# Reading an antibody interface on a WXG100 family protein

## The target and its site

The target is a WXG100 family type VII secretion protein from Streptosporangiaceae, possibly one domain of a longer chain.

Target sequence: MPDQLSEWQADMRVIAEAADGIERTLQAVDATCDSSIWAGPAGDRFRDEWAQQRAAIRAALNDVRAQTQEITARVKREEEQRPMGNPSGPRASAY

The binder is an antibody Fv, a heavy and a light variable domain. Its residues are numbered sequentially along each chain.

Starting design: VH: QVQLQESGAELVRPGASVKLSCKASGYTITHFYMNWVKQRPGQGLEWIGNIRGRDGYTNYNQKFKDKATLTVDKSSNTAYIQLSSPTSEDSAVYYCTRFTLISAYWGQGTTLTVSA VL: DIQLTQSPALMSASPGEKVTMTCSASSSVSDVYWYQQKPRSSPKPWIYLTSNLESGVPARFSGSGSGTSYSLTISSMEAEDAATYYCQQIDAFPLTFGGGTKLELK

Computed backbone of the complex, before any changes:
Amino acid sequence: MPDQLSEWQADMRVIAEAADGIERTLQAVDATCDSSIWAGPAGDRFRDEWAQQRAAIRAALNDVRAQTQEITARVKREEEQRPMGNPSGPRASAY
Amino acid sequence: QVQLQESGAELVRPGASVKLSCKASGYTITHFYMNWVKQRPGQGLEWIGNIRGRDGYTNYNQKFKDKATLTVDKSSNTAYIQLSSPTSEDSAVYYCTRFTLISAYWGQGTTLTVSA
Amino acid sequence: DIQLTQSPALMSASPGEKVTMTCSASSSVSDVYWYQQKPRSSPKPWIYLTSNLESGVPARFSGSGSGTSYSLTISSMEAEDAATYYCQQIDAFPLTFGGGTKLELK
């Protein structure tokens, strides 16, 4: 079985790839909103609504990225602070 | 053509709730979000939040979620911001504004002064 | 939150000088928007979608940039250009503005 840090890092890559895929989809919709392609009042209303929904989605993606970075940093600290094969206590002074 | 007319300057005592208005003309607010922006004297611009005209759905900057309440009245084509428990930190100019990807329209601003 | 940092905070230019100010984003954005504000007036839309001049904006203004780095340039300073300029992003909530660059006539 992979170790805890390795397994966590693999999961974070899947989440990061999904977030990147969502971002590319947002960019594709942006391209269809161009006023040179879709002018007029209906287009204006769609562009306004899309701007708001896009802003909400990106805020959520940024939150997910920030949380995964925070958890990853904590897992790394915990693994580095539990030395393998070194008992706590008197052995630390043996050298 | 598109115009946003804000209410007049307000002088309030600390703790006295205040409600500022923004009347739109040249379009119907139902189909757009109305944004509110704060500017303290000598300082920059802070986005407070926005409200969707058709149903009152809101997005708030977390900094202001316990301070500001945004509403709309479709029949008068008017958006409102209510500020709870004002302090001297709330003394500022408050703008209503409509942003899209390709356009922005700003009100003239309402000066709120919260006396000490 | 996407923070926008404008530099310099304060600058002066003589008539005819080229002026360049910057807007740096803490993470990538698709575009920025620029506003001109004079004392006792509301911000005035100036440049939209990074590089498109609003109606009535003199051709001496231009905007450029991508990703995290954006700029506003005045090819030849005029007295009427003295103002504070703000950049803005609308890519992600909360919507944010830069701290402003105050441009004074020397």
């Amino acid at each position: 079985m992979p170790d805890q840090l390795s397994e966590w890092q693999a999961d974070m890559r899947v989440i990061a790839e999904a977030a990147d895929g969502i971002e590319r989809t947002l960019q594709a919709v942006d391209a269809t909103c161009d006023s040179s392609i879709w002018a007029g009042p209906a287009g204006d209303r769609f562009r306004d609504e899309w701007a708001q929904q896009r802003a909400a989605i990106r805020a959520a993606l940024n939150d997910v990225r920030a949380q995964t970075q925070e958890i990853t940093a904590r897992v790394k600290r915990e693994e580095e602070q539990r030395p393998m094969g070194n008992p706590s206590g008197p052995r630390a002074s043996a050298y | 053509q598109v115009q946003l007319q804000e209410s007049g300057a307000e002088l309030v005592r600390p703790g006295a709730s205040v409600k500022l208005s923004c009347k739109a003309s040249g379009y119907t607010i139902t189909h757009f979000y109305m944004n509110w922006v704060k500017q303290r004297p000598g300082q920059g611009l802070e986005w407070i939040g926005n409200i969707r005209g058709r149903d009152g759905y809101t997005n708030y900057n977390q900094k202001f979620k316990d301070k500001a309440t945004l509403t709309v009245d479709k029949s008068s084509n008017t958006a409102y911001i209510q500020l709870s428990s004002p302090t001297s930190e709330d003394s500022a100019v408050y703008y209503c504004t409509r942003f899209t990807l390709i356009s922005a329209y700003w009100g003239q601003g309402t000066t709120l002064t919260v006396s000490a | 939150d996407i923070q926008l940092t404008q530099s310099p905070a304060l600058m002066s230019a003589s008539p005819g000088e080229k002026v360049t100010m910057t807007c740096s984003a803490s993470s990538s954005v698709s575009d920025v928007y620029w506003y001109q504000q004079k004392p006792r007036s509301s911000p005035k839309p100036w440049i939209y979608l990074t590089s498109n001049l609003e109606s009535g904006v003199p051709a001496r203004f231009s905007g450029s940039g991508s990703g995290t780095s954006y700029s506003l340039t005045i090819s030849s300073m005029e007295a009427e250009d003295a103002a504070t300029y703000y950049c803005q992003q609308i890519d992600a909530f909360p919507l944010t503005f830069g701290g402003g660059t105050k441009l004074e006539l020397k």

All structures and binding outcomes here are computed, not measured.

The site is mostly helical and rich in charge: target Asp44, Asp48 and Glu49 lie near Arg45, Arg54 and Arg58, with small alanines between them. In the starting model, the heavy chain covers the acidic stretch and Gln52, while the light chain reaches Arg54, Arg58 and the nearby alanines. Each design below is compared with the running best, which is at first the starting design.

## Heavy H31D + I102R

Does H31D + I102R, both on the heavy chain, make this binder a better binder?

Yes, it is predicted to bind better, and both substitutions carry forward. In CDR-H1, His31 lies against target Arg45, and Asp31 does the same. In CDR-H3, Ile102 only grazes Ser35, Asp44 and Arg47, and Arg102 finds no lasting partner. An acid beside Arg45 is a plausible help, but the pair was not separated.

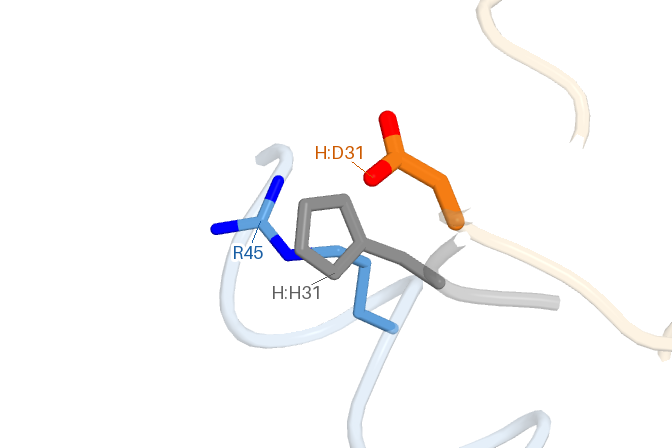
Heavy H31D in close-up, with the old side chain gray, the new one orange and target Arg45 blue. Here and below, any dashes link polar atoms that lie close in one sampled model; the text counts only contacts that most of the models share.

## Heavy Y33N + L101N

How would binding to the target shift if the heavy chain took on Y33N + L101N?

It would likely weaken greatly, so the running best stays. Tyr33 in CDR-H1 bonds through its backbone to target Asp48, while its side chain hydrogen-bonds to Glu49 and lies against Glu49 and Gln52. Leu101 in CDR-H3 rests on Ala51. The variant has no reliable modelled placement, so its new contacts are unknown. Asn is smaller than Tyr and has no ring, which may cost contact.

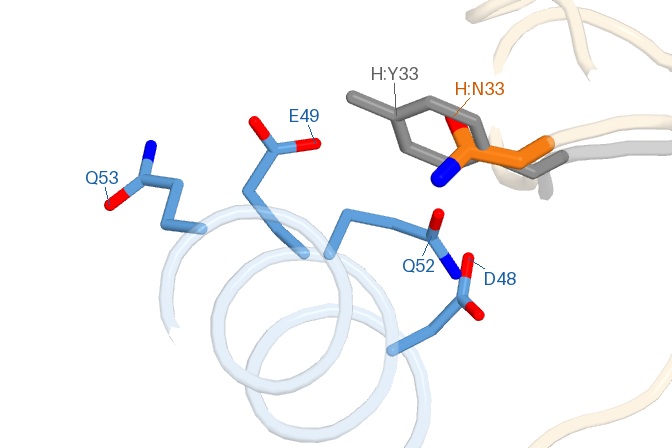
Heavy Y33N in close-up, with target Asp48, Glu49, Gln52 and Gln53.

## Heavy R52Y + light D91N

Is binding to the target enhanced by the heavy R52Y + light D91N variant?

No, it is predicted to be severely diminished, and neither substitution is kept. Arg52 in CDR-H2 forms a salt bridge with target Glu49, and Asp91 in CDR-L3 forms them with Arg54 and Arg58. The replacements cannot be placed with confidence. Tyr and Asn are both uncharged, so the likely cost is lost charge pairing, though the shares of the two cannot be told apart.

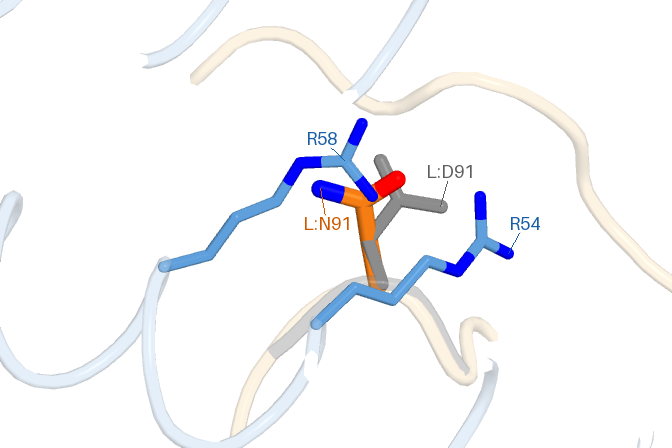
Light D91N laid onto the earlier design's pose, with target Arg54 and Arg58.

## Heavy F32Y + light F93I

Does heavy F32Y + light F93I make this binder a better binder?

No, a worse one by prediction, and the running best is unchanged. Phe32 in CDR-H1 touches target Asp44, Arg45 and Asp48; Tyr32 here only skims Asp48. In CDR-L3, Ile93 keeps Phe93's backbone bond to Ala55 and its contact with Ala55 and Ala56, but loses Gln52. Ile is smaller than Phe and not aromatic, perhaps leaving less surface in contact. Asp91 also loses its salt bridge with Arg54, so the fault cannot be pinned on one substitution.

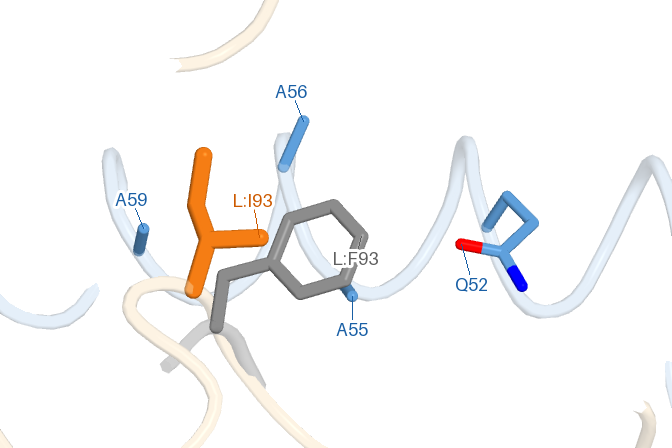
Light F93I in close-up, with target Gln52, Ala55, Ala56 and Ala59.

## Heavy Y33F + L101I

How would binding to the target shift if the heavy chain took on Y33F + L101I?

It would likely weaken greatly, and Tyr33 and Leu101 remain. Phe33 keeps an aromatic ring but lacks the hydroxyl of Tyr, so its side chain can no longer hydrogen-bond to target Glu49. That may explain part of the drop. Ile101 is as greasy as Leu101 but differently shaped; since the model offers no dependable pose, its effect on the Ala51 contact is unclear.

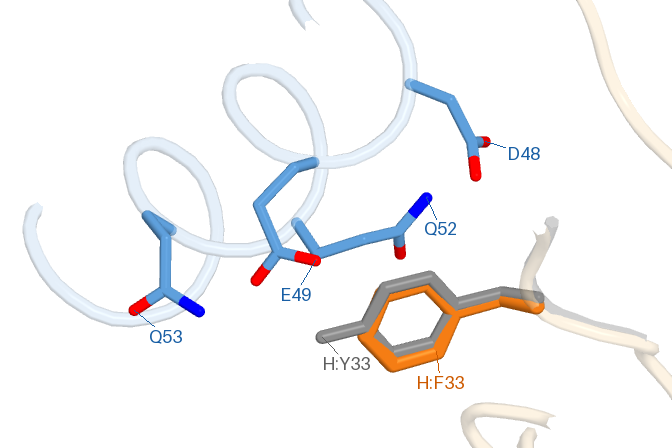
Heavy Y33F laid onto the earlier design's pose, with target Asp48, Glu49, Gln52 and Gln53.

## Heavy T100S + light A92Q

Is binding to the target enhanced by the heavy T100S + light A92Q variant?

Yes, enhanced by prediction, and both substitutions join the running best. In CDR-L3, Ala92 touches only target Arg58, whereas Gln92 also reaches Ala59 and Asn62. In CDR-H3, Ser100 lies against Asp48, where Thr100 had no steady contact. The longer Gln side chain probably accounts for the wider reach, but the two changes were not tested apart.

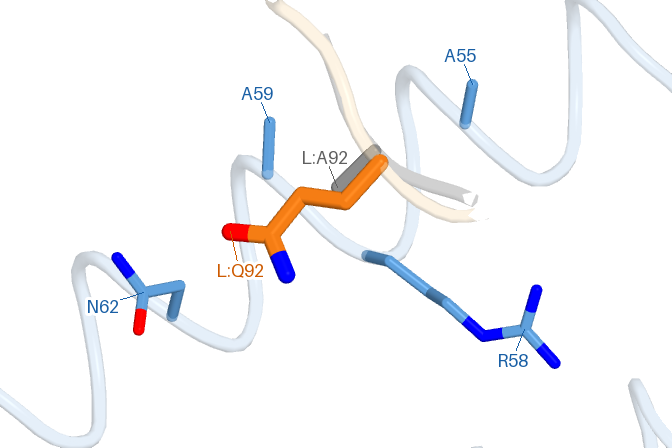
Light A92Q in close-up, with target Ala55, Arg58, Ala59 and Asn62.

## Heavy D31W + F32Y + F99L + S103E

Does D31W + F32Y + F99L + S103E, all on the heavy chain, make this binder a better binder?

Yes, a better one by prediction, and all four are carried forward. Yet the contacts hardly move. Trp31 still lies on target Arg45, Tyr32 still touches Asp44, Arg45 and Asp48, and residue 99 in CDR-H3 keeps its backbone bond to Gln52. Glu103 even sits near Asp44, a like charge. The contacts therefore don't explain the gain, and no single substitution can claim it.

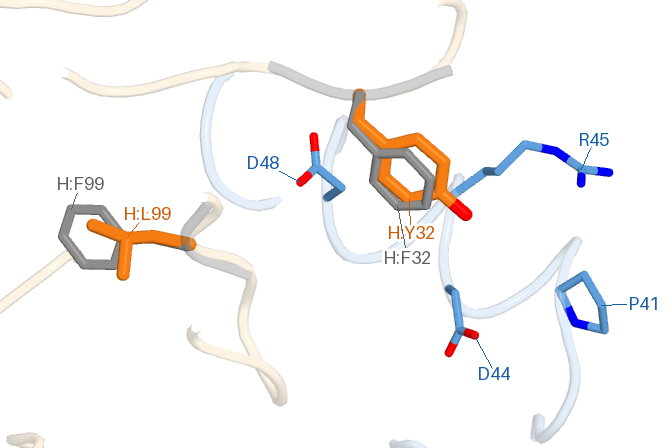
Heavy F32Y and F99L in close-up, with target Pro41, Asp44, Arg45 and Asp48.

## Heavy W31H + Y32F + S100T + light I90Q

How would binding to the target shift if the binder took on heavy W31H + Y32F + S100T and light I90Q?

It would likely weaken greatly, so all four are dropped. The three heavy-chain substitutions restore starting residues; Gln90, in CDR-L3, is new. That draws attention to Gln90 without proving it guilty. Ile90 bonds to target Arg54 through its backbone, which any residue could in principle do, and with no trustworthy pose the contacts leave the result unexplained.

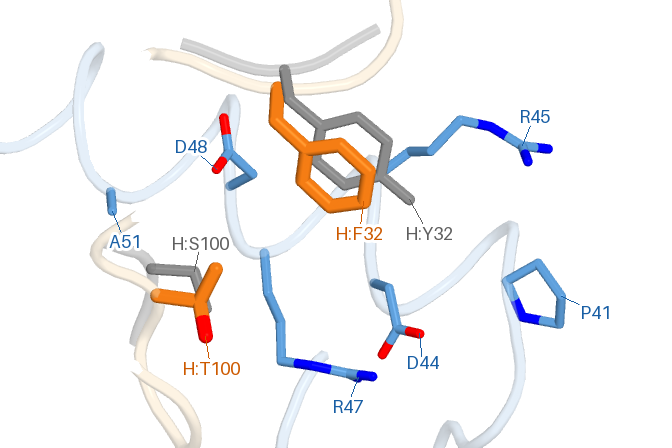
Heavy Y32F and S100T laid onto the earlier design's pose, with target Pro41, Asp44, Arg45, Arg47, Asp48 and Ala51.

## Heavy W31A + L99M + L101A + light I90L

Is binding to the target enhanced by the heavy W31A + L99M + L101A + light I90L variant?

No, diminished by prediction, and the running best holds. Ala31 no longer meets target Arg45, Ala101 no longer meets Ala51, and the backbone bonds from positions 99 and 90 to Gln52 and Arg54 disappear. Tyr32 also loses Asp44 and Asp48. Ala is much smaller than Trp or Leu, so lost contact surface is a reasonable, though shared, explanation.

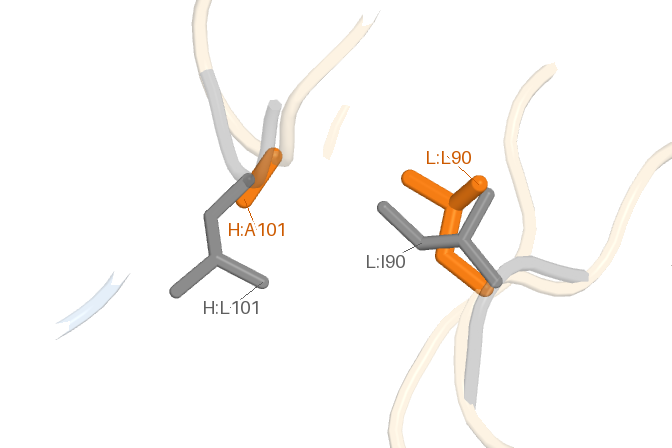
Heavy L101A and light I90L, with the old binder laid onto the new pose and no target residue close enough to be drawn.

## Heavy Y32F + Y33W + S100T + R102D

Does Y32F + Y33W + S100T + R102D on the heavy chain make this binder a better binder?

No, a much worse one by prediction, and none is kept. Phe32 holds all of Tyr32's contacts. Trp33 keeps the bonds to target Asp48 and Glu49 but loses the one to Gln53. Asp102 gains a salt bridge with Arg47 and hydrogen bonds to Ser35, yet sits near Asp34, where like charges may repel. That is only a partial reason; the contacts don't account for so large a fall.

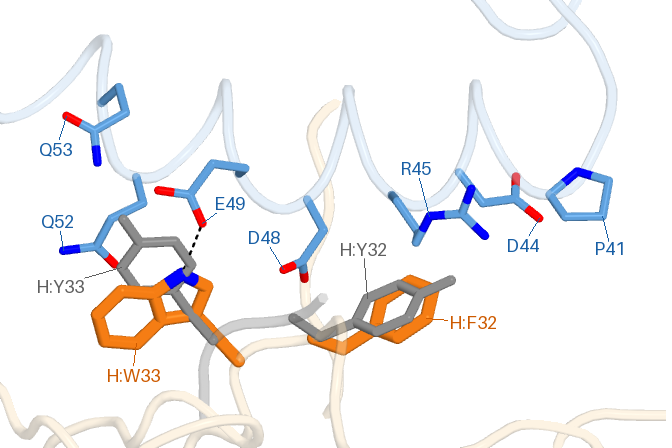
Heavy Y33W and Y32F in close-up, with target Pro41, Asp44, Arg45, Asp48, Glu49, Gln52 and Gln53.

## Heavy N50Y + R52N + light S30Q + D91W

How would binding to the target shift if the binder took on heavy N50Y + R52N and light S30Q + D91W?

It would likely weaken greatly, and the running best stands. Asn50 in CDR-H2 hydrogen-bonds to target Gln52, and Ser30 in CDR-L1 to Arg58. Arg52 and Asp91 supply salt bridges to Glu49 and to Arg54 and Arg58. Asn52 and Trp91 carry no charge to replace them, a likely part of the loss, although the variant's pose is too uncertain to check.

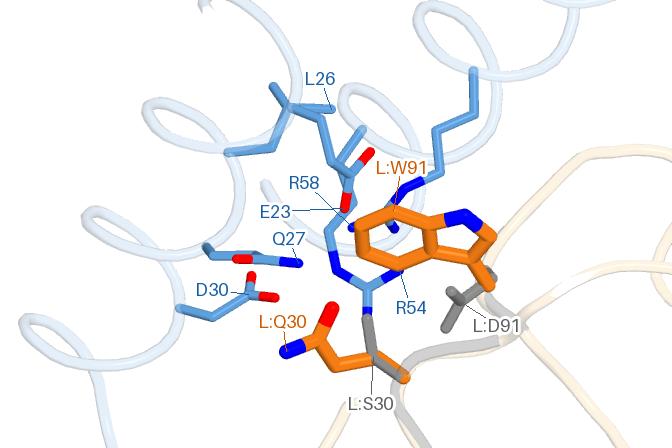
Light D91W and S30Q laid onto the earlier design's pose, with target Glu23, Leu26, Gln27, Asp30, Arg54 and Arg58.

## Heavy Y33T + R52L + S100T + light D91E

Is binding to the target enhanced by the heavy Y33T + R52L + S100T + light D91E variant?

No, strongly diminished by prediction, and nothing carries over. Leu52 cannot pair with target Glu49 as Arg52 does, and this lost charge may contribute. Thr33 also gives up Tyr33's ring, while Glu91 retains the negative charge of Asp91. The modelled pose is again unreliable, so the blame stays shared.

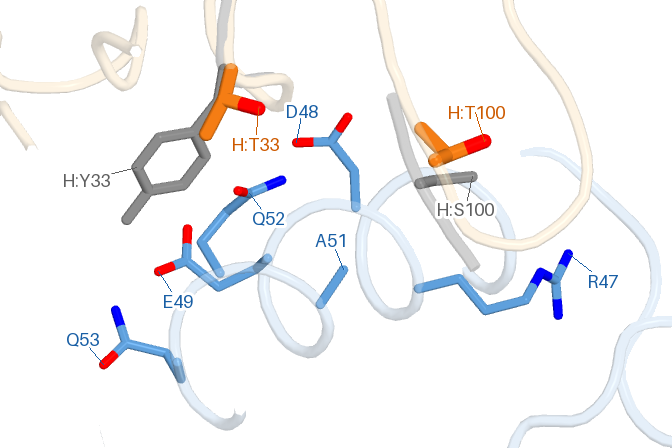
Heavy Y33T and S100T laid onto the earlier design's pose, with target Arg47, Asp48, Glu49, Ala51, Gln52 and Gln53.

## Heavy Y32A + R54Q

Does heavy Y32A + R54Q make this binder a better binder?

No, a much worse one by prediction, and both are rejected. Ala32 loses target Asp44, Arg45 and Asp48, and Gln54 in CDR-H2 loses the salt bridge with Glu49. The backbone bonds from Tyr33 to Asp48 and from Leu99 to Gln52 go too. Losing an aromatic ring and a positive charge together plausibly loosens this side, but neither loss was tested alone.

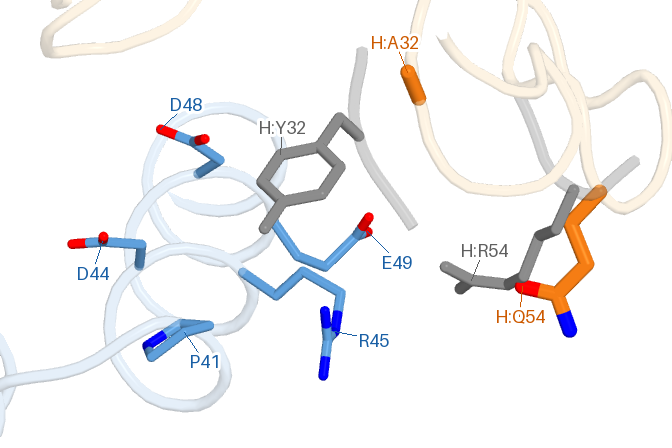
Heavy Y32A and R54Q in close-up, with target Pro41, Asp44, Arg45, Asp48 and Glu49.

## Heavy R98I + light D91E

How would binding to the target shift if the binder took on heavy R98I + light D91E?

It would likely weaken greatly, leaving the running best in place. Glu91 keeps a salt bridge with target Arg58 but loses the one with Arg54, along with the backbone bond to Arg58. Glu has the same charge as Asp but is longer, so length may matter here as well as charge. Arg98 in CDR-H3 only brushed Asp44 and Asp48, but its removal cannot be excluded as a cause.

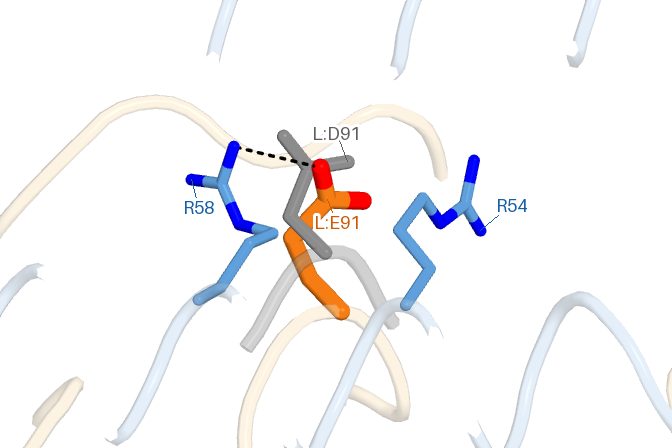
Light D91E in close-up, with target Arg54 and Arg58.

## Light I90T + D91N

Is binding to the target enhanced by the light I90T + D91N variant?

No, diminished by prediction, and neither is adopted. Thr90 hydrogen-bonds to target Arg54 through its side chain in place of Ile90's backbone bond. Asn91 still touches Arg58 but forms no salt bridge, as expected for an uncharged residue. On the heavy chain, Leu101 gains contacts with Asp30, Arg47 and Trp50, while Arg52 loses its salt bridge with Glu49.

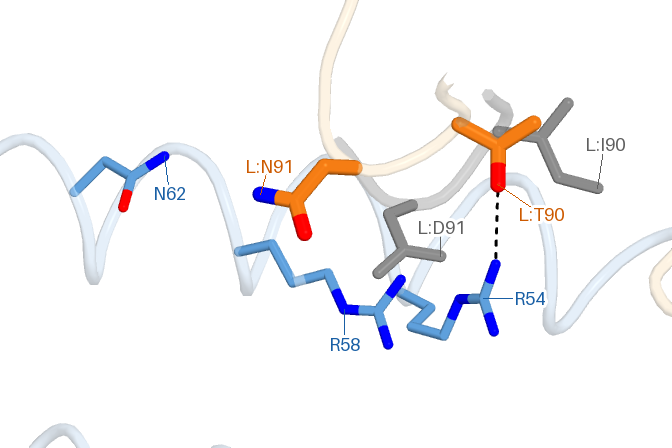
Light D91N and I90T in close-up, with target Arg54, Arg58 and Asn62.

## The best design

The overall best is the design that added heavy D31W + F32Y + F99L + S103E to the earlier gains. Relative to the start, it carries heavy H31W, F32Y, F99L, T100S, I102R and S103E, and light A92Q. It is predicted to bind far better than the start, with moderate confidence in its modelled interface.

Final design: VH: QVQLQESGAELVRPGASVKLSCKASGYTITWYYMNWVKQRPGQGLEWIGNIRGRDGYTNYNQKFKDKATLTVDKSSNTAYIQLSSPTSEDSAVYYCTRLSLREAYWGQGTTLTVSA VL: DIQLTQSPALMSASPGEKVTMTCSASSSVSDVYWYQQKPRSSPKPWIYLTSNLESGVPARFSGSGSGTSYSLTISSMEAEDAATYYCQQIDQFPLTFGGGTKLELK

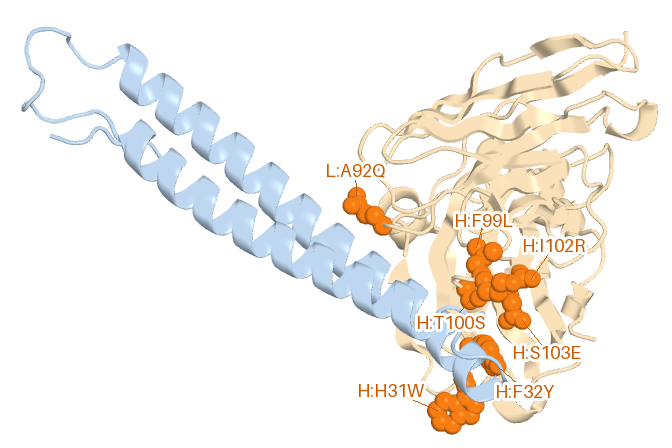
The whole final complex, with the target pale blue, the binder pale orange and the side chains that differ from the start as orange spheres.

## What this target wants from a binder

The predictions favor matching the target's charges. Heavy Arg52 and Arg54 face Glu49, and light Asp91 faces Arg54 and Arg58. Every design that replaced one of them fared worse, including those with Glu at light 91, though always alongside other substitutions.

They also favor Tyr at heavy 33, combining a ring with a polar group: Asn, Phe, Trp and Thr all appeared in much weaker designs. Heavy 32 seems to want an aromatic residue, with Tyr or Phe able to make the same contacts. Leu at heavy 101 and Phe at light 93 look worth keeping, on thinner evidence. At heavy 31, Asp and then Trp came with gains, and at light 92 a long polar Gln extends the contact.

The predictions advise against uncharged residues at the salt-bridge positions and small ones at heavy 32 and 33. Ile at light 90 is best left alone, although its contacts don't show why. Acids near the target's own acids call for caution rather than a ban: Asp102 came with a steep loss, but Glu103 belongs to the best design.